The starting design is a nanobody set against a DUF982 domain-containing protein from Rhizobium.

Target: MTPTAQLNRAICVQRGYLVDEVKTLDEVLEYLESWPQERRGLAYETLYRACREAAAGRFPVSAVAENFRRFVKRHHMLAETHPTRAFTN

Starting nanobody: QVQLVESGGGLVQAGGSLRLSCAASGFIENILKMGWYRQAPGKEREFVAAIVTLTGRAYYADSVKGRFTISRDNAKNTVYLQMNSLKPEDTAVYYCAVLTFVPFPGFGLELYWGQGTQVTVSS

The two are predicted to dock like this:
């Protein structure tokens, strides 16, 4: 199993006019590992565990994608799918 | 909150090399990505390269792949862009950019820009 597993759709994270596309499990983990420690509550821990289990092949990557989408949405970071101007794409 | 200082720009002949540096300071605890954009006169700012601070994963625009290399000094929160095989079309102002989580004014994700450094590639 590889952490580069593709999500079933890109999750677009937005700040202002910048849109950052998240396309792989590794990219989800990079977001979570950079998340401020004082902001790591139960929802964070549940998602982080799901990501680790998916990386090990014990949890569906599609479920991680949906869980991540809801997580960024609740933090008001979910972007509409257009237009997309990725920082790294 | 995050201050970015670029250096390394200049005038160089086609085929030559330059190395850009960008040092980040201030609130740097939760930087997600550091990178470079460029803007030529009369054009929109375009992505050049970025590096994920935690993992070192690098991304490049197609136009610079194989010629440019982004790297980072973990100890100094400094990102570098090694530019080899430079072409006149690489002429632009190069901007350092940092994507980071911030606590103020409310928790969020912010993009910070440097002042830019001029790169001019003569034929």
């Amino acid at each position: 199993m590889t952490p580069t597993a593709q999500l079933n759709r890109a999750i677009c994270v937005q700040r202002g006019y910048l849109v950052d596309e998240v396309k792989t499990l590794d990219e989800v983990l990079e977001y979570l590992e950079s998340w401020p420690q004082e902001r790591r509550g139960l929802a964070y821990e549940t998602l982080y565990r799901a990501c680790r289990e998916a990386a090990a092949g014990r949890f569906p990557v599609s479920a991680v994608a949906e869980n991540f989408r809801r997580f960024v949405k609740r933090h008001h970071m979910l972007a509409e799918t257009h237009p997309t101007r990725a920082f790294t794409n | 909150q995050v201050q970015l200082v670029e250096s390394g720009g200049g005038l160089v002949q086609a085929g030559g090399s330059l190395r850009l540096s960008c040092a980040a300071s201030g609130f740097i605890e939760n930087i997600l990505k550091m990178g470079w954009y460029r803007q030529a006169p009369g054009k929109e700012r375009e992505f050049v390269a970025a590096i994920v601070t935690l993992t070192g994963r690098a991304y490049y625009a197609d136009s610079v792949k194989g010629r440019f290399t982004i790297s980072r000094d973990n100890a100094k929160n400094t990102v570098y862009l090694q530019m080899n095989s430079l072409k006149p079309e690489d002429t632009a102002v190069y901007y350092c950019a940092v994507l980071t989580f911030v606590p103020f004014p409310g928790f969020g994700l912010e993009l910070y820009w440097g002042q830019g450094t001029q790169v001019t590639v003569s034929s």

Numbering is sequential along each chain, not by an antibody scheme. All structures are computed, and so is every verdict on whether a swap strengthens, weakens or preserves binding.

The binder's CDR1 and CDR2 lie along an acidic target helix carrying D26, E27, E30 and E33. CDR3 covers target W35, P36 and M77 and reaches the strand residues R15 and L18. Binder K33 pairs with target D20, while binder Y37, F47, A50, A97 and L111 surround target F87. This design is our first baseline, and each round is compared with the baseline of the moment.

## Round 1: positions 32 and 52

We begin with L32→F/V52→S. L32 rests against target E30, Y31 and S34, and V52 against E30. After these swaps, predicted affinity is far lower. No reliable pose emerges, so crowding at 32 and lost packing at 52 are only possibilities.

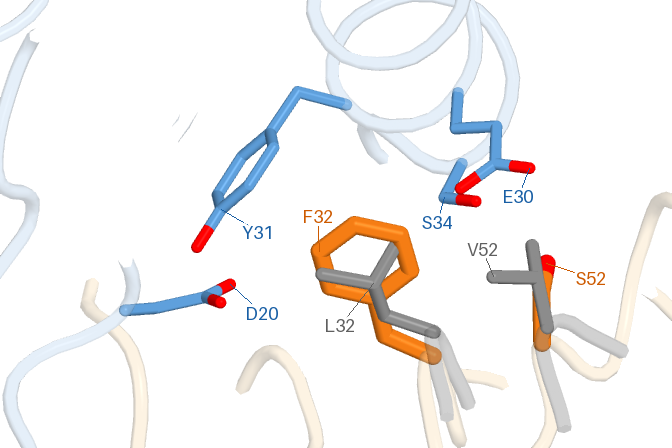
L32→F/V52→S near target D20, E30, Y31 and S34, with old side chains gray, new ones orange and target residues blue. Dashes in these pictures mark polar contacts in a single prediction; the discussion ignores those that don't recur across predictions.

## Round 2: position 35

G35→R replaces a glycine that just grazes target F87. For this binder, the swap is predicted to hinder binding severely. The complex cannot be modelled with confidence; arginine probably finds no room beside the ring.

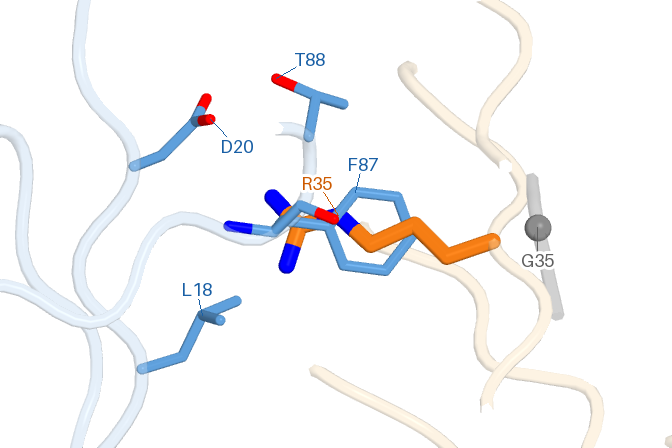
G35→R laid onto the baseline pose, near target L18, D20, F87 and T88.

## Round 3: position 33

K33→R alters the lysine that pairs with target D20 and leans on F87. If it is introduced, binding is expected to weaken sharply. The pose becomes uncertain although the charge is kept, suggesting that the broader guanidinium group fits poorly.

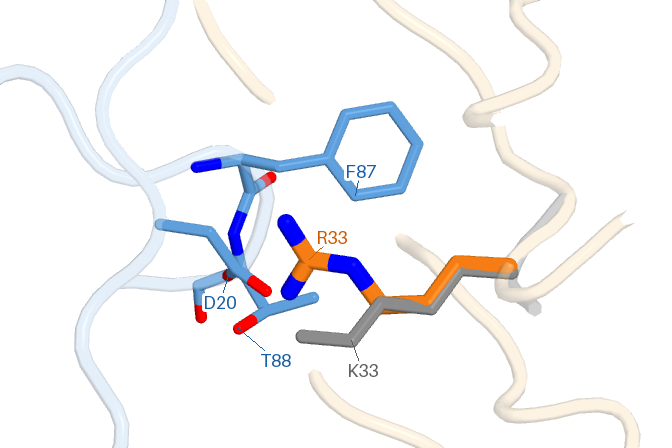
K33→R laid onto the baseline pose, near target D20, F87 and T88.

## Round 4: positions 32 and 111

In L32→K/L111→Y, the first leucine lies on the target helix and the second on target L18 and F87. Once both swaps are in, computed affinity is much lower, with no dependable pose. Burying a charge or a larger ring could each be costly.

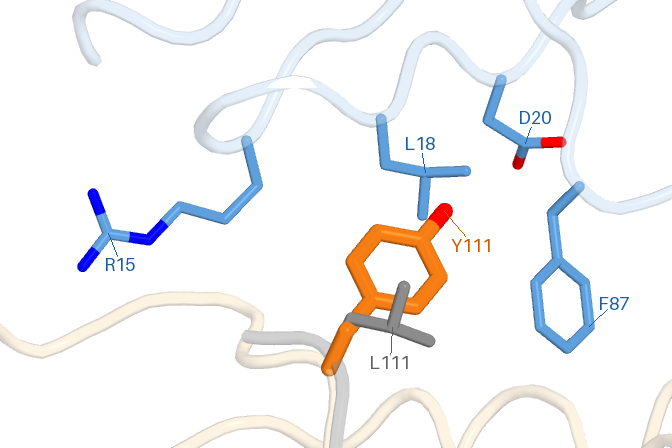
L111→Y laid onto the baseline pose, near target R15, L18, D20 and F87.

## Round 5: position 33

K33→S revisits the partner of target D20 and F87. After this swap, predicted affinity is far lower, and the placement is unclear. Serine supplies neither charge nor reach; together with round 3, this suggests the site needs both lysine's charge and its shape.

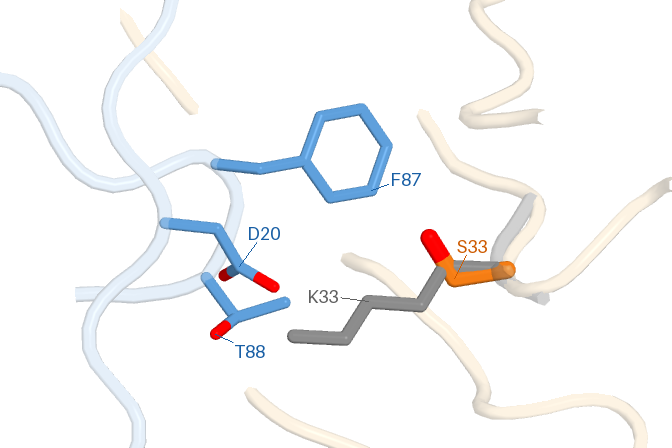
K33→S laid onto the baseline pose, near target D20, F87 and T88.

## Round 6: positions 55 and 59

T55→R/Y59→W changes residues that hydrogen-bond to target E30 and E27, respectively. For this binder, the pair is predicted to help binding, and it enters the baseline.

R55 forms salt bridges with target D26 and E33 and lies across L29 and E30, while W59 only brushes F87 and T88. A long cation plausibly suits this acidic helix, though the two swaps share the credit.

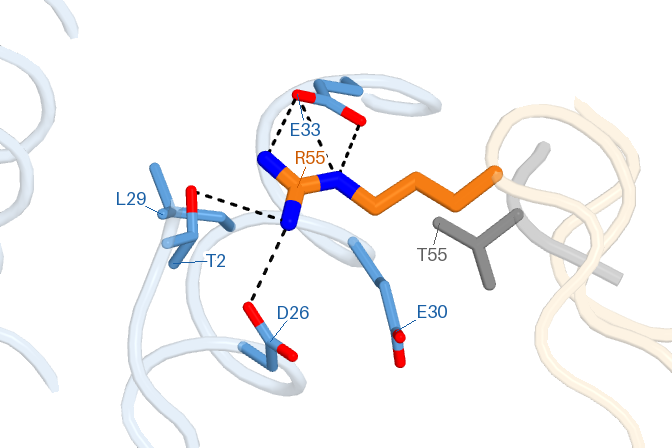
T55→R with target T2, D26, L29, E30 and E33.

## Round 7: position 101

F101→I replaces a ring nestled among target Y31, S34, W35, P36 and M77. If it is introduced, modelled binding weakens greatly. Isoleucine keeps those neighbours except M77, so hydrophobicity alone seems insufficient to fill this patch.

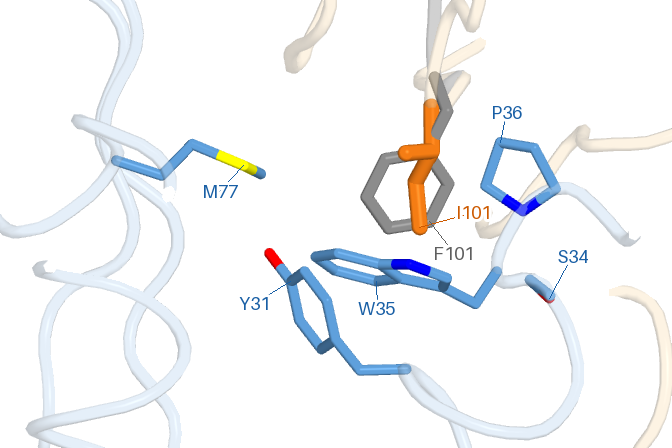
F101→I with target Y31, S34, W35, P36 and M77.

## Round 8: position 99

L99→Y changes a leucine now touching target D20 and F87. Once it is in the sequence, predicted affinity is lower. Tyrosine stays against D20 but leaves F87, and its hydroxyl may be awkward to accommodate.

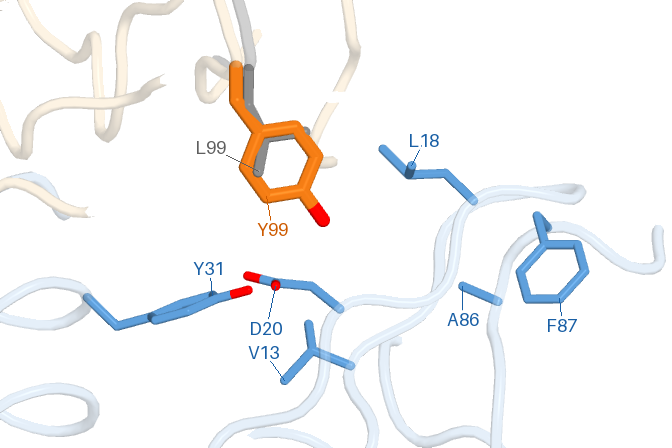
L99→Y with target V13, L18, D20, Y31, A86 and F87.

## Round 9: positions 54 and 101

Next is L54→R/F101→N. L54 rests on target E33, and F101 fills the patch around target W35. After these swaps, computed affinity is far lower.

R54 gains a salt bridge to target E30, but N101 hardly meets its patch, and CDR1 loses contacts with target S34 and P36. Given round 7, losing the ring is the likelier cause.

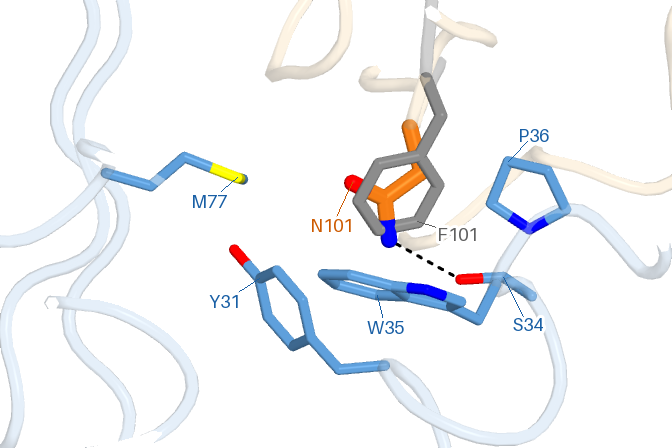
F101→N with target Y31, S34, W35, P36 and M77.

## Round 10: positions 55 and 59

R55→N/W59→Q replaces the arginine bridging target D26 and E33 and the tryptophan skimming F87 and T88. For this binder, the pair is predicted to hinder binding.

N55 hydrogen-bonds to target E30, much as threonine did, and Q59 finds no lasting partner. The missing salt bridges probably matter, although position 55 has again not changed alone.

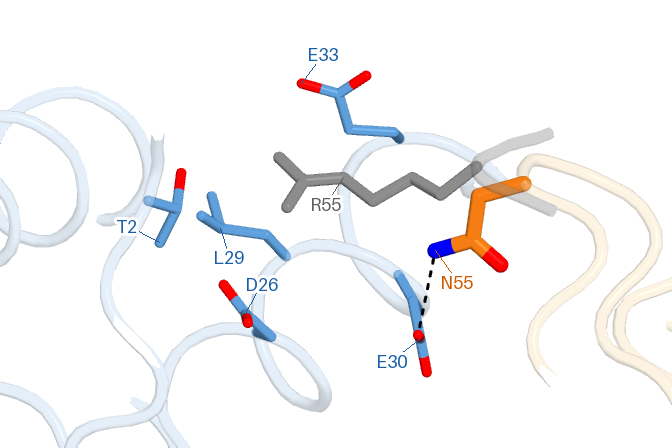
R55→N with target T2, D26, L29, E30 and E33.

## Round 11: positions 102 and 104

In V102→W/F104→W, the valine grazes target R15, and the phenylalanine hydrogen-bonds to it through the backbone. If both swaps are introduced, binding is expected to weaken sharply. No trustworthy pose results; the extra bulk may distort CDR3.

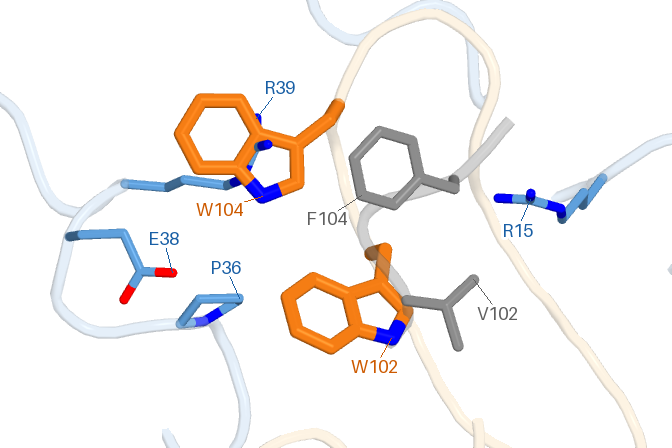
V102→W/F104→W laid onto the baseline pose, near target R15, P36, E38 and R39.

## Round 12: positions 35 and 57

G35→I/R57→N changes the glycine beside target F87 and an arginine now paired with target E27 and E30. Once both are in, predicted affinity is lower.

I35 lightly touches target T88, and N57 hydrogen-bonds to D26 in place of the salt bridges. Either lost charge or added bulk could be responsible.

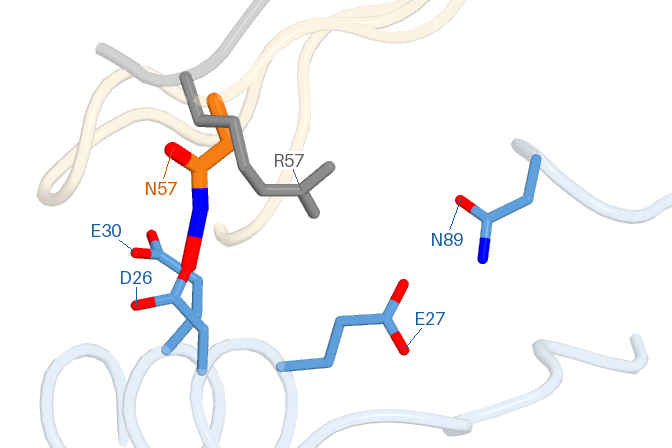
R57→N with target D26, E27, E30 and N89.

## Round 13: positions 32 and 99

L32→I/L99→F replaces leucines lying against target E30, Y31 and S34, and against D20 and F87, respectively. After these swaps, predicted affinity is about the same, and the baseline stands.

I32 keeps only target Y31, while F99 meets D20 and Y31. Like tyrosine, F99 leaves target F87, so that loss alone may not explain round 8.

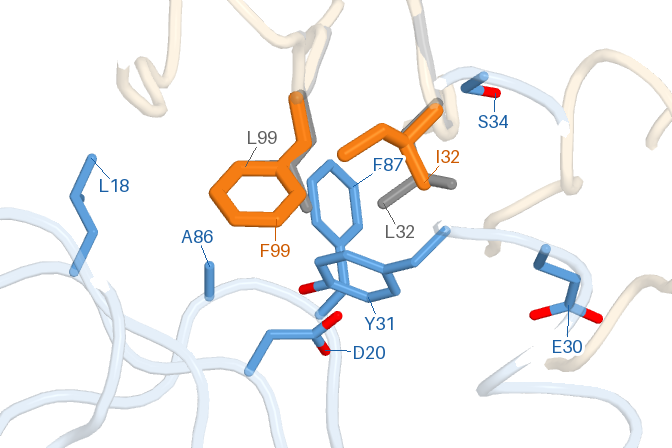
L32→I/L99→F with target L18, D20, E30, Y31, S34, A86 and F87.

## Round 14: position 52

V52→L lengthens a side chain resting on target E30. For this binder, the swap is predicted to help binding, and it joins the baseline.

L52 spans target D26, E27 and E30, and the backbones of binder T53 and L54 now hydrogen-bond to E30, though CDR1 gives up some contacts. Leucine probably seats CDR2 better by covering the carbon portions of these acidic side chains.

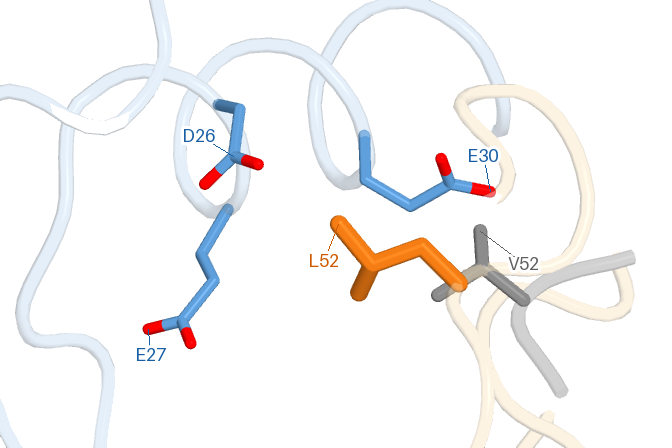
V52→L with target D26, E27 and E30.

## Round 15: position 52

L52→S replaces the leucine spanning target D26, E27 and E30. If it is introduced, modelled binding weakens greatly.

Serine hydrogen-bonds to target E30, but the broad packing disappears, as does the bond from binder Y37 to the target F87 backbone. Nonpolar bulk seems worth more here than a polar contact, which may also bear on round 1.

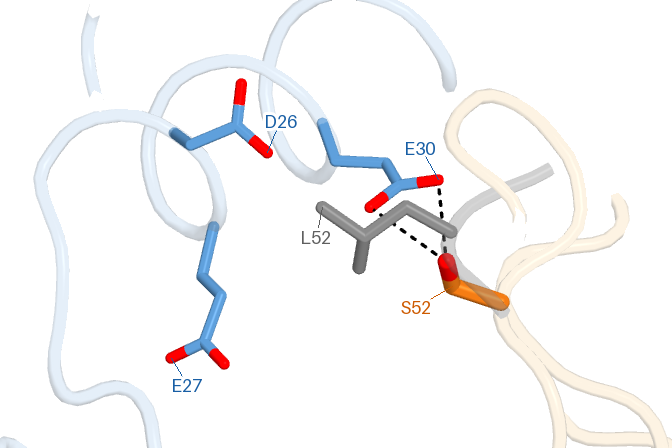
L52→S with target D26, E27 and E30.

## Round 16: positions 33 and 109

K33→E/L109→Q changes the partner of target D20 and a leucine lying on target V13 and Y31. Once both are in, computed affinity is far lower.

The binder adopts a different pose, with E33 paired to target R15 and Q109 bonded to the backbone of target Q14 and G16. Repulsion from D20 plausibly contributes to the shift.

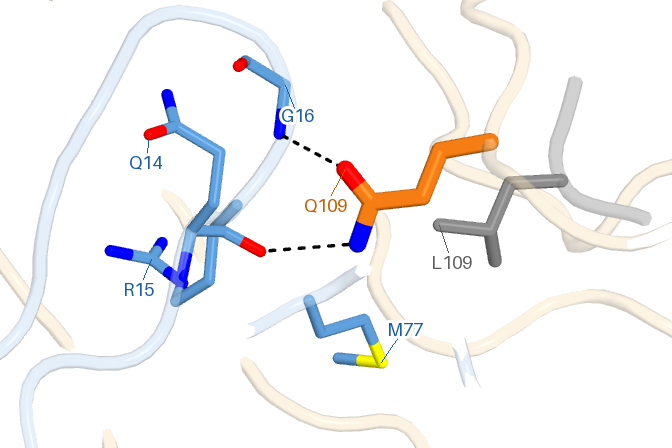
L109→Q with target Q14, R15, G16 and M77, the old binder laid onto the new pose.

## Round 17: positions 35 and 54

In G35→K/L54→I, the glycine borders target F87, while the leucine touches target E30 and E33. After these swaps, predicted affinity is much lower, and no pose is convincing. Round 2 points suspicion at a long, charged residue at 35, without clearing I54.

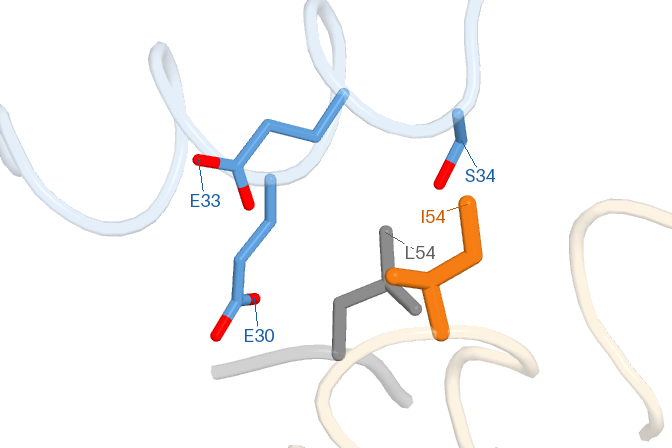
L54→I with target E30, E33 and S34.

## Round 18: positions 31 and 109

I31→S/L109→I changes an isoleucine skimming target E30 and S34 and the leucine on target V13 and Y31. For this binder, the pair is predicted to help binding, and it is carried forward.

The S31 backbone hydrogen-bonds to target S34, I109 lies on V13 and L18, and binder L32 regains target E30. CDR1 may settle closer, or I109 may suit the strand better; we cannot separate the two.

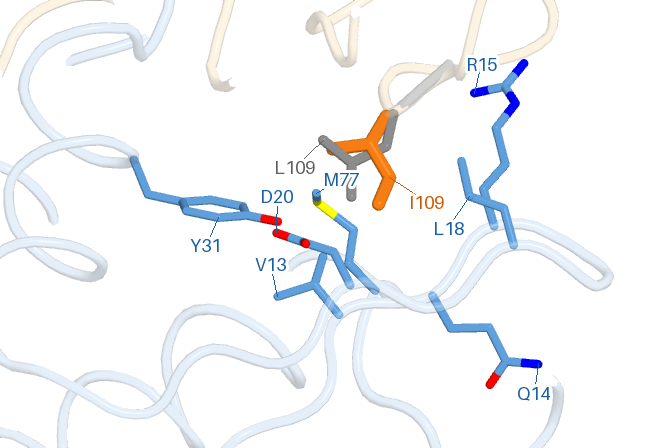
L109→I with target V13, Q14, R15, L18, D20, Y31 and M77.

## Round 19: positions 31 and 52

S31→I/L52→S replaces the serine whose backbone bonds to target S34 and the leucine covering D26, E27 and E30. If both are introduced, binding is expected to weaken sharply.

I31 scarcely reaches target S34, and S52 scarcely reaches E30. Serine at 52 was costly alone in round 15, so this says little about position 31.

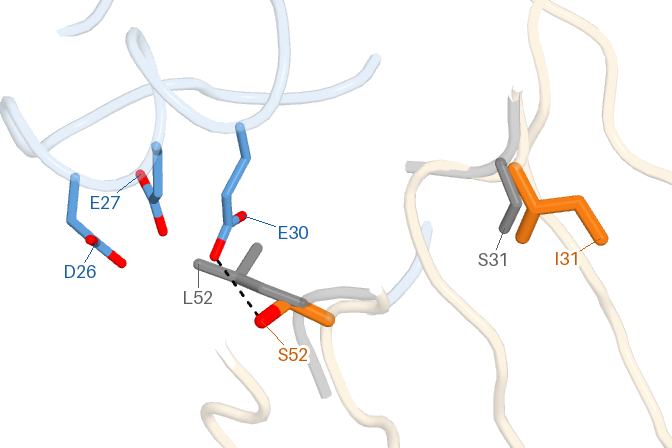
S31→I/L52→S with target D26, E27 and E30.

## The resulting design

The best design comes from round 18 and carries I31→S/V52→L/T55→R/Y59→W/L109→I. Its interface is modelled with confidence, and it is predicted to bind far better than the start.

Final nanobody: QVQLVESGGGLVQAGGSLRLSCAASGFIENSLKMGWYRQAPGKEREFVAAILTLRGRAWYADSVKGRFTISRDNAKNTVYLQMNSLKPEDTAVYYCAVLTFVPFPGFGIELYWGQGTQVTVSS

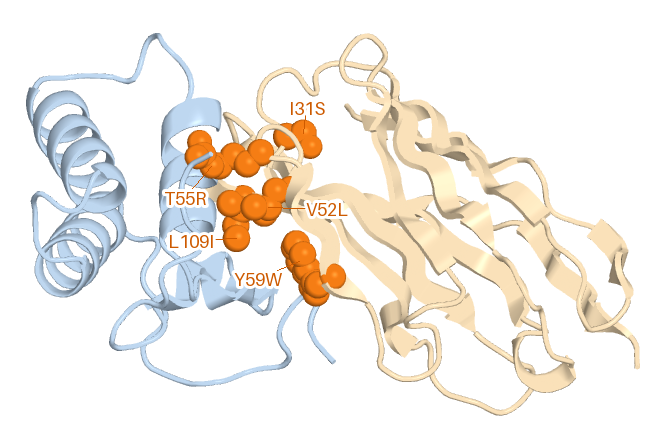
The final complex, target pale blue and binder pale orange, with side chains that differ from the start as orange spheres.

Along the target's acidic helix, the predictions favor arginines at binder positions 55 and 57, with leucine at 52 covering D26, E27 and E30. They favor phenylalanine at 101 for the patch around target Y31, W35 and P36, and lysine at 33 for target D20. Target F87 stays enclosed by binder Y37, F47, A50, A97 and L111, with glycine at 35 apparently leaving it room.

On evidence from paired swaps, the predictions also favor serine at 31, tryptophan at 59, isoleucine at 109 and an aliphatic residue at 32. They argue against replacing K33, shrinking 52 or 101, placing tyrosine at 99 or a long charged side chain at 35, and enlarging 102 and 104 together.